A proline flanked by acidic residues marks this site on an SCP2 domain-containing protein from Chloroflexota. It sits in a loop beside a patch of exposed strands, with the end of a helix at the patch's edge. The binder is a nanobody of 113 residues, and both chains are numbered sequentially, without an antibody numbering scheme. Nothing here was measured: every structure and outcome is a computed prediction.

Target sequence: MPTFETAEDMQDVLRAMAELIQADAALLQASKGKNLTISYEFPDLDVFFYTNFLDGSVEAGLDEWEDADIQLTMDSDIFDGMFTGRVNAAKAAMKGELAFSGNVASAMRLQGLMDDFKRLYLQAKG

Starting nanobody: DVQLQASGGGSVQAGGSLRLSCVASQNVSDKWLVGWYRQVPGSQRERVALILGDKSYYAGSVEGRFTISRDNAKNSIYLQMNNLKPEDSAVYYCRATFLYEYWGQGTQVTVSS

Co-folded model of the target and the binder:
């Protein structure tokens, strides 16, 4: 059950989300004292996304980001489910629907940012 | 620590077939992201095929010709390469990821016209 029919459909939403992320006051505040890089790969559509927290700034975009602290791989439908609240990340990982690479401390920092990411993703979807 | 041992490379004429194997030193379950990548000298490593859960994904250039599979009982990942072309010549690397990323040492595939 595909949420996005084409790579461009997903990329349009992710571009909107990236703009919202980079301008969000709560995420900018959360970025202070934090260095955390997060990359996403969606192999069903061959789409990439990244969000980087660099001590007082937040950068996001659609380029493939190498050497991220956290690397996530999942179908685009799983991403939509996680960021709309339909899908629990831990359960998806246990089912093999989500692959995660990163240390525990980084994973906990991402978990702490999820409410803001979900809010902005819903806003980007319209 | 997981060690990946890649094998099955070699020289073949265009239109031929090869089967690559990658044996893991530890149990690699369905929760692991596994895949094959290839690299030509001077270029970035290219993703060829992945298995995530029950789904397989392929680069457009190999779709229909290559098949990735896994045998969890043998801790092995395979790449069946059919109808090989000279542009498929590269060093092929297997990859397995669960919390940490592990790479095989590579196996050379050479396809002559």
């Amino acid at each position: 059950m595909p949420t996005f029919e084409t790579a461009e459909d997903m990329q349009d939403v992710l571009r909107a989300m990236a703009e919202l992320i980079q301008a969000d006051a709560a995420l900018l505040q959360a970025s202070k004292g934090k260095n955390l890089t997060i990359s996403y790969e969606f192999p069903d559509l061959d789409v990439f996304f990244y969000t980087n927290f660099l001590d007082g700034s937040v950068e996001a975009g659609l380029d493939e980001w190498e050497d991220a602290d956290i690397q996530l791989t999942m179908d685009s439908d799983i991403f939509d489910g996680m960021f709309t609240g339909r899908v629990n990340a831990a359960k998806a990982a246990m089912k093999g629907e989500l692959a995660f690479s990163g240390n525990v401390a980084s994973a906990m920092r991402l978990q702490g940012l999820m409410d803001d990411f979900k809010r902005l993703y819903l806003q980007a979807k319209g | 620590d997981v060690q990946l041992q890649a094998s099955g490379g070699g020289s073949v004429q265009a239109g031929g077939s090869l089967r690559l194997s990658c044996v893991a030193s530890q149990n690699v379950s369905d929760k692991w992201l596994v895949g094959w990548y290839r690299q030509v000298p001077g270029s970035q490593r290219e993703r060829v095929a992945l298995i995530l859960g029950d789904k397989s994904y392929y680069a457009g250039s190999v779709e229909g010709r290559f098949t990735i599979s896994r045998d969890n009982a043998k801790n092995s990942i395979y790449l069946q390469m059919n109808n090989l072309k000279p542009e498929d010549s590269a060093v092929y690397y297997c990859r397995a990821t669960f919390l940490y990323e592990y790479w095989g040492q590579g196996t050379q595939v050479t396809v002559s016209s």

At the start, the binder's CDR2 covers much of the site. Leu50 and Tyr57 rest against that proline, target Pro43, while Leu52 lies over target Thr73, Met74, Glu97 and Ala99. Binder Lys55 and Tyr57 both engage target Asp75, and framework Arg47 forms salt bridges with target Glu41 and Asp46. CDR1 contributes Lys31 and Leu33, and CDR3 hydrogen bonds to the target backbone through Leu99. Each design below mutates the best design so far and is compared with it.

The first design changes Thr97 to Val in CDR3, and the modelled interface improves. The threonine only grazes target Phe100 and Ser101, whereas valine settles against Ser101, although binder Lys31 loses contact with target Met94. Valine has a methyl in place of threonine's hydroxyl and favors extended backbone, which may suit a position beside a target strand. Val97 is carried forward.

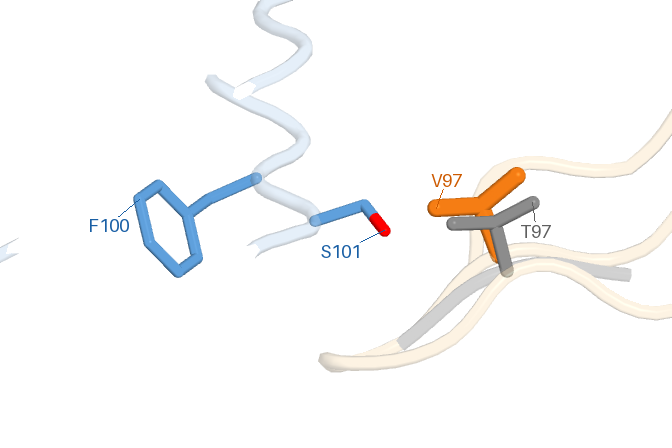
Thr97 to Val beside target Phe100 and Ser101, with the old side chain in gray, the new one in orange and target residues in blue. Only one of the repeated predictions is pictured each time, with dashes for its possible hydrogen bonds; only those that persist from model to model count as bonds in the text.

With Leu50 to Thr in CDR2, predicted affinity is lower. Leucine lies against target Pro43, but threonine makes no lasting contact, and binder Leu52 trades target Met74 for Gly96. The shorter, more polar side chain probably cannot reach the proline ring. Leu50 stays.

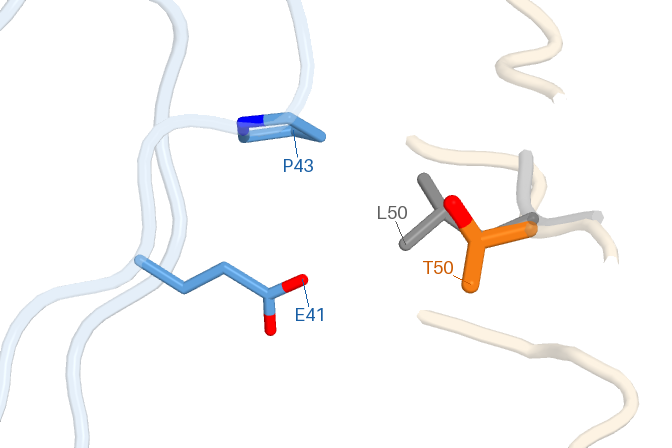
Leu50 to Thr, with target Glu41 and Pro43.

Tyr100 to Pro in CDR3 is predicted to be neutral. Both residues only brush target Ser101, so the aromatic ring seems to add little to the interface. The mutation is not kept.

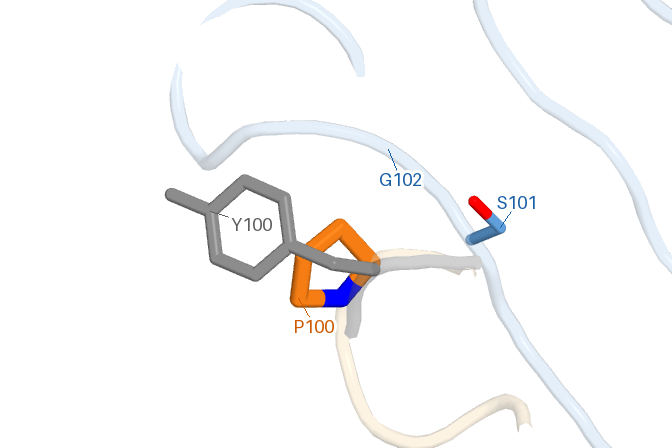
Tyr100 to Pro near target Ser101 and Gly102.

Changing Leu99 to Gly, also in CDR3, is predicted to be beneficial. Either residue hydrogen bonds through its backbone to the backbone of target Phe100 and Gly102, so the contacts do not explain the gain. Glycine's flexibility may let the loop pair with the target with less strain. This becomes the best design so far.

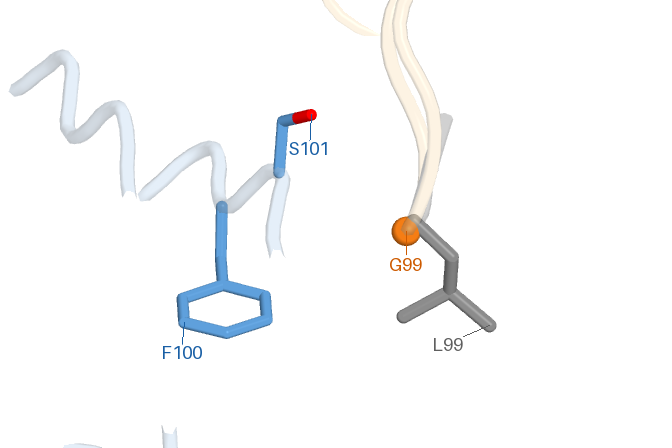
Leu99 to Gly, with target Phe100 and Ser101.

The next design combines Tyr57 to Lys in CDR2 with Arg95 to Lys and Tyr100 to Asn in CDR3, and the modelled interface deteriorates sharply. The nanobody adopts a different pose. Tyr57 had lain against target Pro43 and Asp44 and hydrogen bonded to Asp75, but Lys57 pairs with target Glu59. Lys95 leaves the vicinity of target Glu41 and Gln71 for a salt bridge with Asp55, and Asn100 has no stable partner. No single mutation can be blamed, and all are dropped.

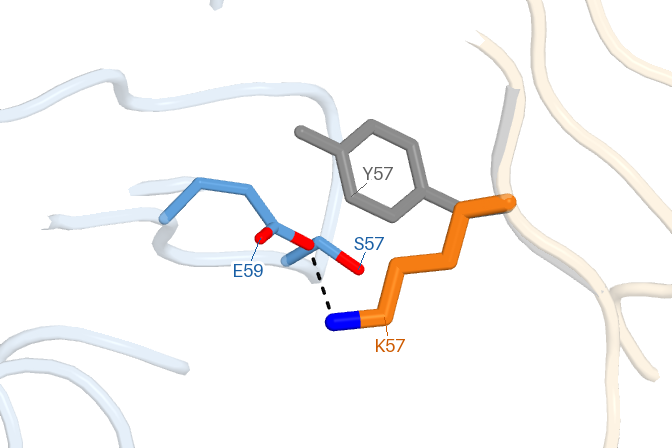
Tyr57 to Lys near target Ser57 and Glu59, with the old binder laid onto the new pose.

Leu52 to Ile in CDR2 is predicted to be very harmful. Isoleucine keeps the contacts with target Thr73 and Glu97 but exchanges Met74 for Leu98. The two side chains are equally large and similarly hydrophobic, so shape is the likely cause: isoleucine branches closer to the backbone and may fit this surface poorly. Leu52 is retained.

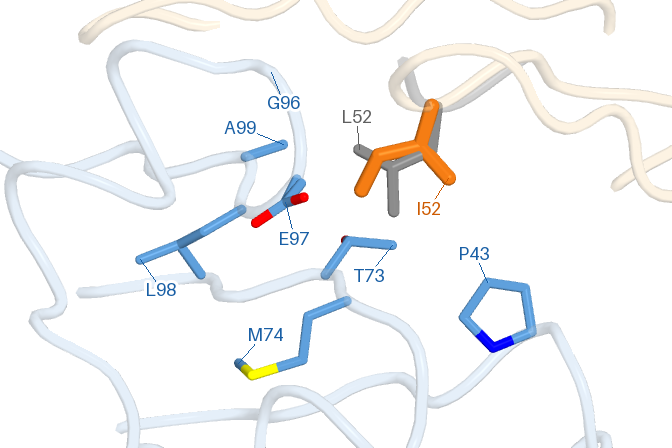
Leu52 to Ile among target Pro43, Thr73, Met74, Gly96, Glu97, Leu98 and Ala99.

For Arg95 to Asn at the base of CDR3, predicted affinity is much lower. Arginine has only marginal contact with target Glu41 and Gln71, and asparagine has none that persists. So small a change in contacts hardly explains the loss. Arginine may offer longer-range attraction to this acidic surface, or help to support CDR3, and it stays.

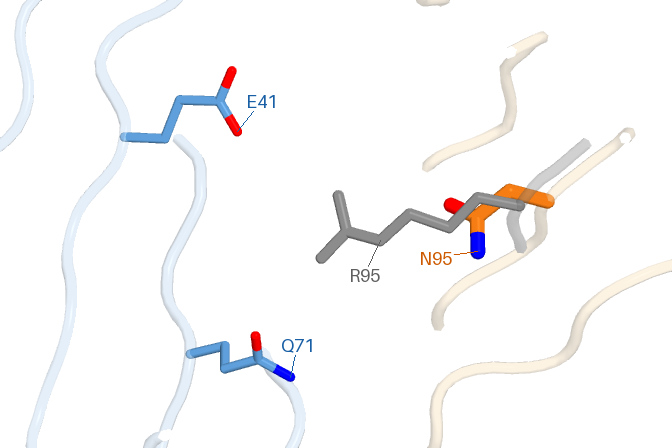
Arg95 to Asn, with target Glu41 and Gln71.

Ser29 to Asp in CDR1, Gly53 to Ser in CDR2 and Tyr100 to Gln in CDR3 come together, and the predicted effect is positive. Position 29 remains clear of the target, Ser53 preserves the backbone hydrogen bond to target Gly96, and Gln100 skims Phe100 and Ser101.

The larger changes lie elsewhere. Binder Lys31 regains target Met94, binder Gln44 hydrogen bonds to target Glu66, and binder Glu101 gains a backbone hydrogen bond to target Ser101, while Leu52 loses target Glu97. This suggests a small resettling of the interface that cannot be credited to any one mutation. All three are carried forward.

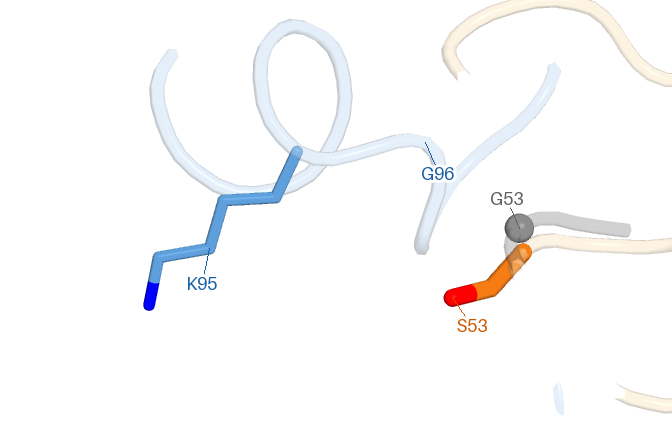
Gly53 to Ser beside target Lys95 and Gly96.

Lys31 to Asn in CDR1 is predicted to be harmless. Lysine leans on target Met94 at the helix end, whereas asparagine hydrogen bonds to that residue's backbone. One modest interaction appears to replace another, and Lys31 remains.

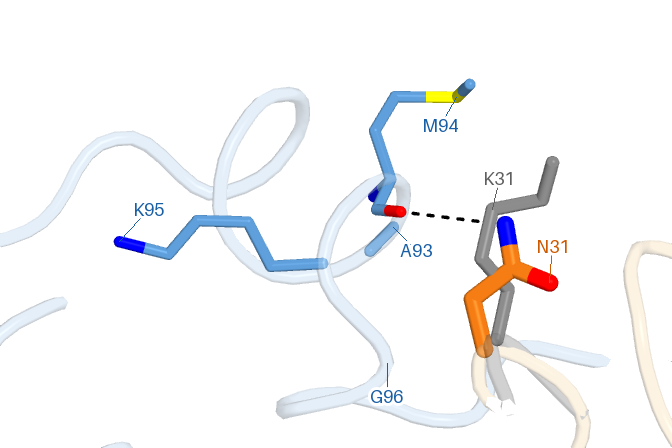
Lys31 to Asn, with target Ala93, Met94, Lys95 and Gly96.

A design with Leu33 to Ile in CDR1, plus Lys55 to His and Tyr57 to Phe in CDR2, is predicted to be strongly deleterious. The complex cannot be modelled reliably, so the new contacts are unknown. Previously, Leu33 covered target Thr73 and Ala99, and both Lys55 and Tyr57 held target Asp75. Histidine is mostly uncharged and phenylalanine lacks the hydroxyl, so the aspartate may lose its partners, but the altered branching at position 33 could also matter. The design is set aside.

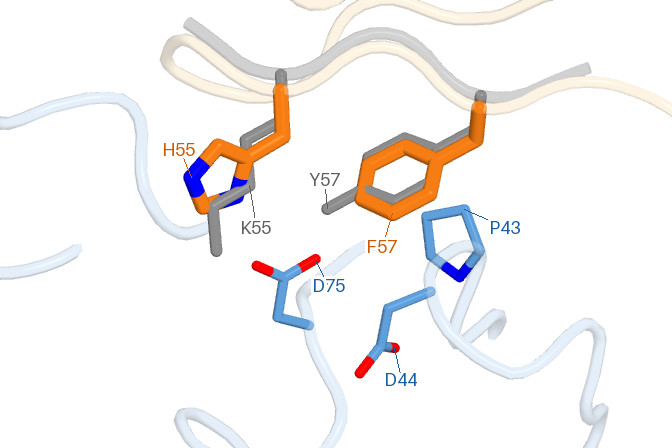
Tyr57 to Phe and Lys55 to His near target Pro43, Asp44 and Asp75.

With Lys31 to Arg, predicted affinity is essentially unchanged. Arginine rests on target Met94 as lysine does. Together with the asparagine result, this suggests a tolerant position at the rim of the interface. The best design so far keeps its lysine.

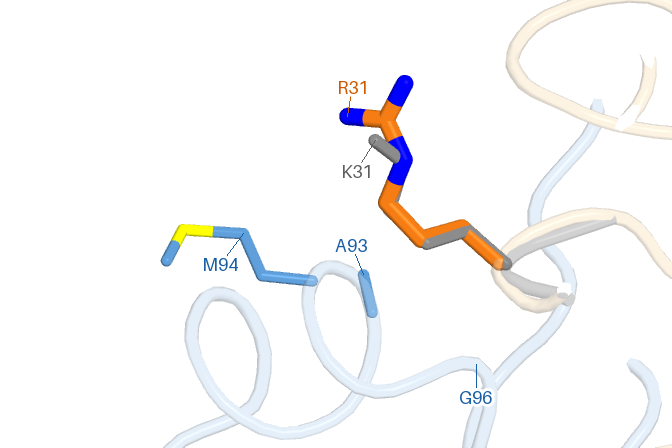
Lys31 to Arg, with target Ala93, Met94 and Gly96.

When Glu101 changes to Arg in CDR3, the predicted effect is negative. The glutamate sits near the like charge of target Asp67, but it hydrogen bonds to Gln71 and makes a backbone hydrogen bond to Ser101. Arginine touches Gln71 without that bond, and hydrogen bonds to Ser101 and the backbone of Ala68.

Elsewhere, binder Arg47 gains contact with target Pro43, while binder Lys31 and Gln44 lose target Met94 and Glu66. Removing an apparent repulsion seems not to repay the disturbance caused by the larger side chain, so Glu101 stays.

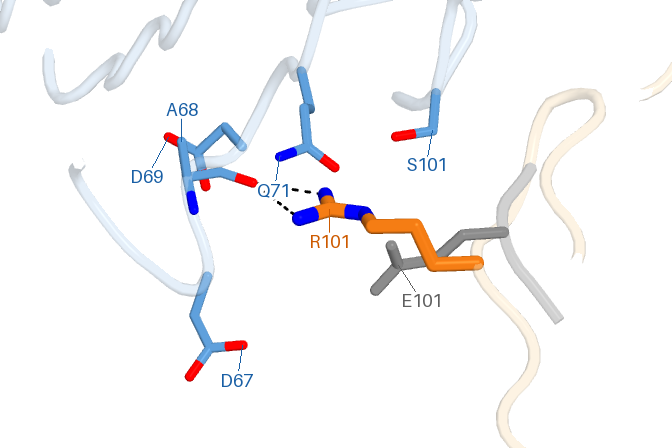
Glu101 to Arg among target Asp67, Ala68, Asp69, Gln71 and Ser101.

Leu50 to Met is predicted to be neutral. Methionine reaches target Pro43 just as leucine does, which fits the idea that this position needs a nonpolar side chain of sufficient length. It is not adopted.

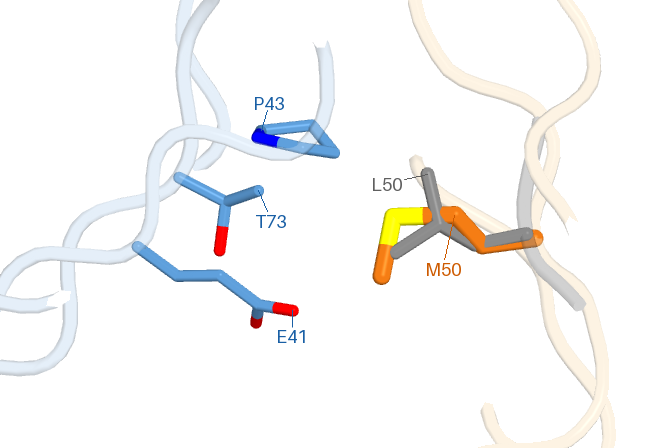
Leu50 to Met, with target Glu41, Pro43 and Thr73.

Leu50 to Arg, Leu52 to Ala and Tyr57 to Phe are made together in CDR2, and predicted affinity is far lower. No dependable binding arrangement emerges. The mutations put a charge where leucine met target Pro43, shrink the side chain covering Thr73 and Met74, and remove the hydroxyl that bonded to Asp75. Any of these could contribute, and none is kept.

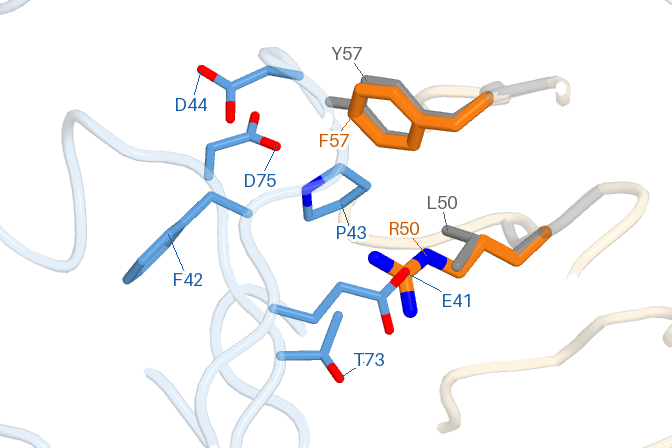
Leu50 to Arg and Tyr57 to Phe, laid onto the earlier design's pose near target Glu41, Phe42, Pro43, Asp44, Thr73 and Asp75.

Leu50 to Arg on its own is predicted to be highly deleterious. Arginine gives up target Pro43 for a salt bridge with Glu41, already a partner of binder Arg47. Arg47 in turn loses target Asp46 and picks up Glu64, binder Gln44 loses target Glu66, and binder Glu101 moves away from target Asp67. The added charge apparently disrupts an existing network while sacrificing nonpolar contact. Leu50 stays in place.

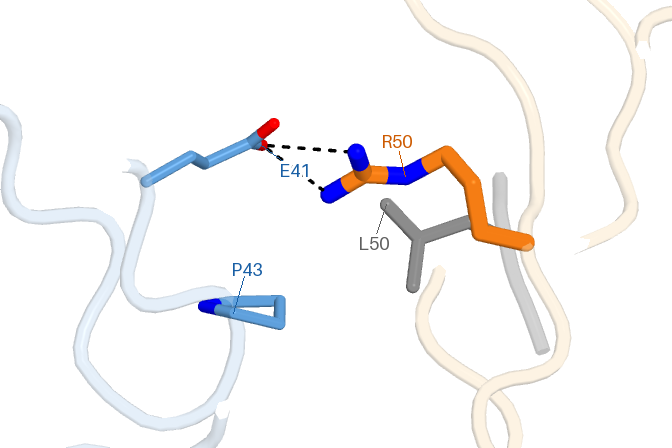
Leu50 to Arg beside target Glu41 and Pro43.

After Lys55 to Ala in CDR2, the modelled interface is about as good as before. The salt bridge to target Asp75 disappears, and binder Glu101 is no longer close to target Asp67. Exposed salt bridges often contribute little because water competes for both charges, which may be the case here. Lys55 is retained.

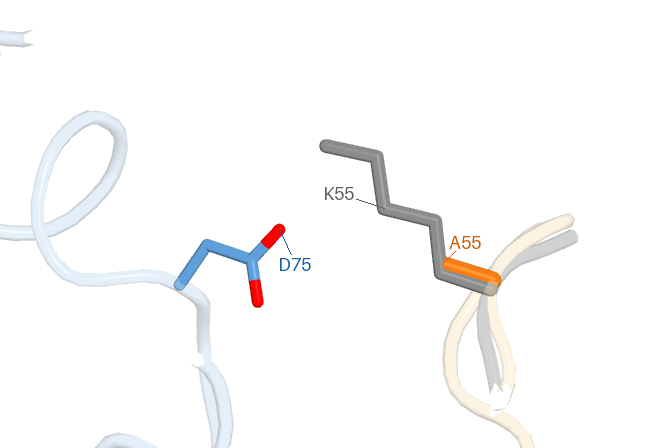
Lys55 to Ala, with target Asp75.

Gln100 to His in CDR3 is predicted to be harmless. Both side chains make only glancing contact with target Phe100 and Ser101, and binder Glu101 again shifts away from target Asp67 with no evident benefit. Gln100 remains.

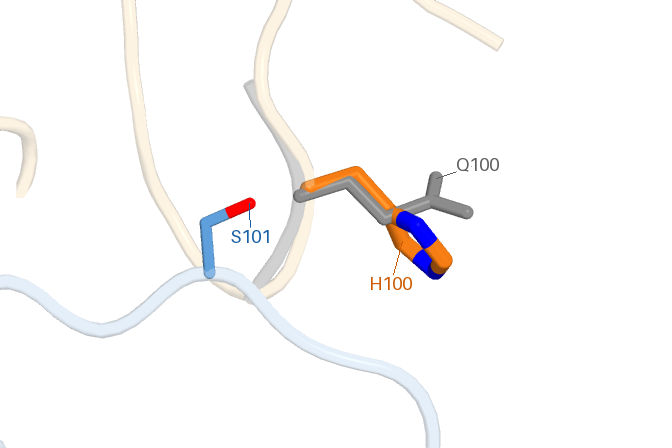
Gln100 to His near target Ser101.

The best design overall carries Ser29 to Asp, Gly53 to Ser, Thr97 to Val, Leu99 to Gly and Tyr100 to Gln. Its predicted affinity is much higher than that of the starting nanobody, and its interface is modelled with confidence.

Final sequence: DVQLQASGGGSVQAGGSLRLSCVASQNVDDKWLVGWYRQVPGSQRERVALILSDKSYYAGSVEGRFTISRDNAKNSIYLQMNNLKPEDSAVYYCRAVFGQEYWGQGTQVTVSS

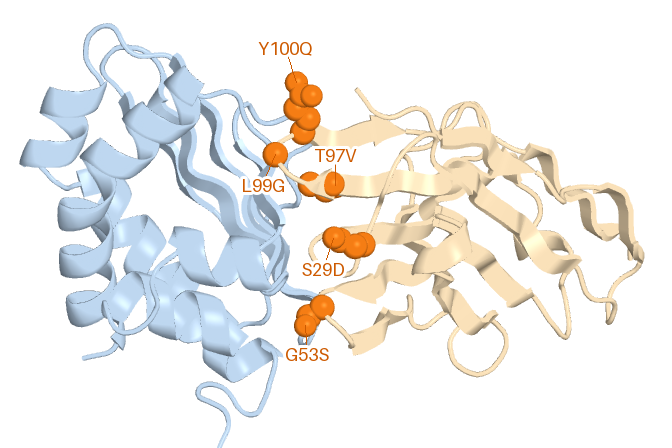
The final complex, with the target in pale blue, the binder in pale orange and the side chains that differ from the start as orange spheres.

Against this target, the predictions favor a well-fitted nonpolar center. Binder position 50 needs leucine or methionine against target Pro43, and position 52 prefers leucine over Thr73 and Met74. Leu33 and Tyr57 complete this center and are prudent to keep, although they were changed only in combinations. Around them, framework Arg47 pairs with target Glu41 and Asp46, and Gln44 bonds to Glu66, though neither was mutated.

Backbone hydrogen bonds from binder positions 53 and 99 fasten the nanobody to target Gly96, Phe100 and Gly102. In CDR3, the predictions favor valine at 97, glycine at 99, arginine at 95 and glutamate at 101. Binder positions 31, 55 and 100 tolerate substitution. The changes to avoid are a short polar or positively charged residue at 50, branching near the backbone at 52, and shortening Arg95 to asparagine. Despite the acidic surface, new arginines at 50 and 101 lower predicted affinity, so added charge appears to be a poor substitute for fit.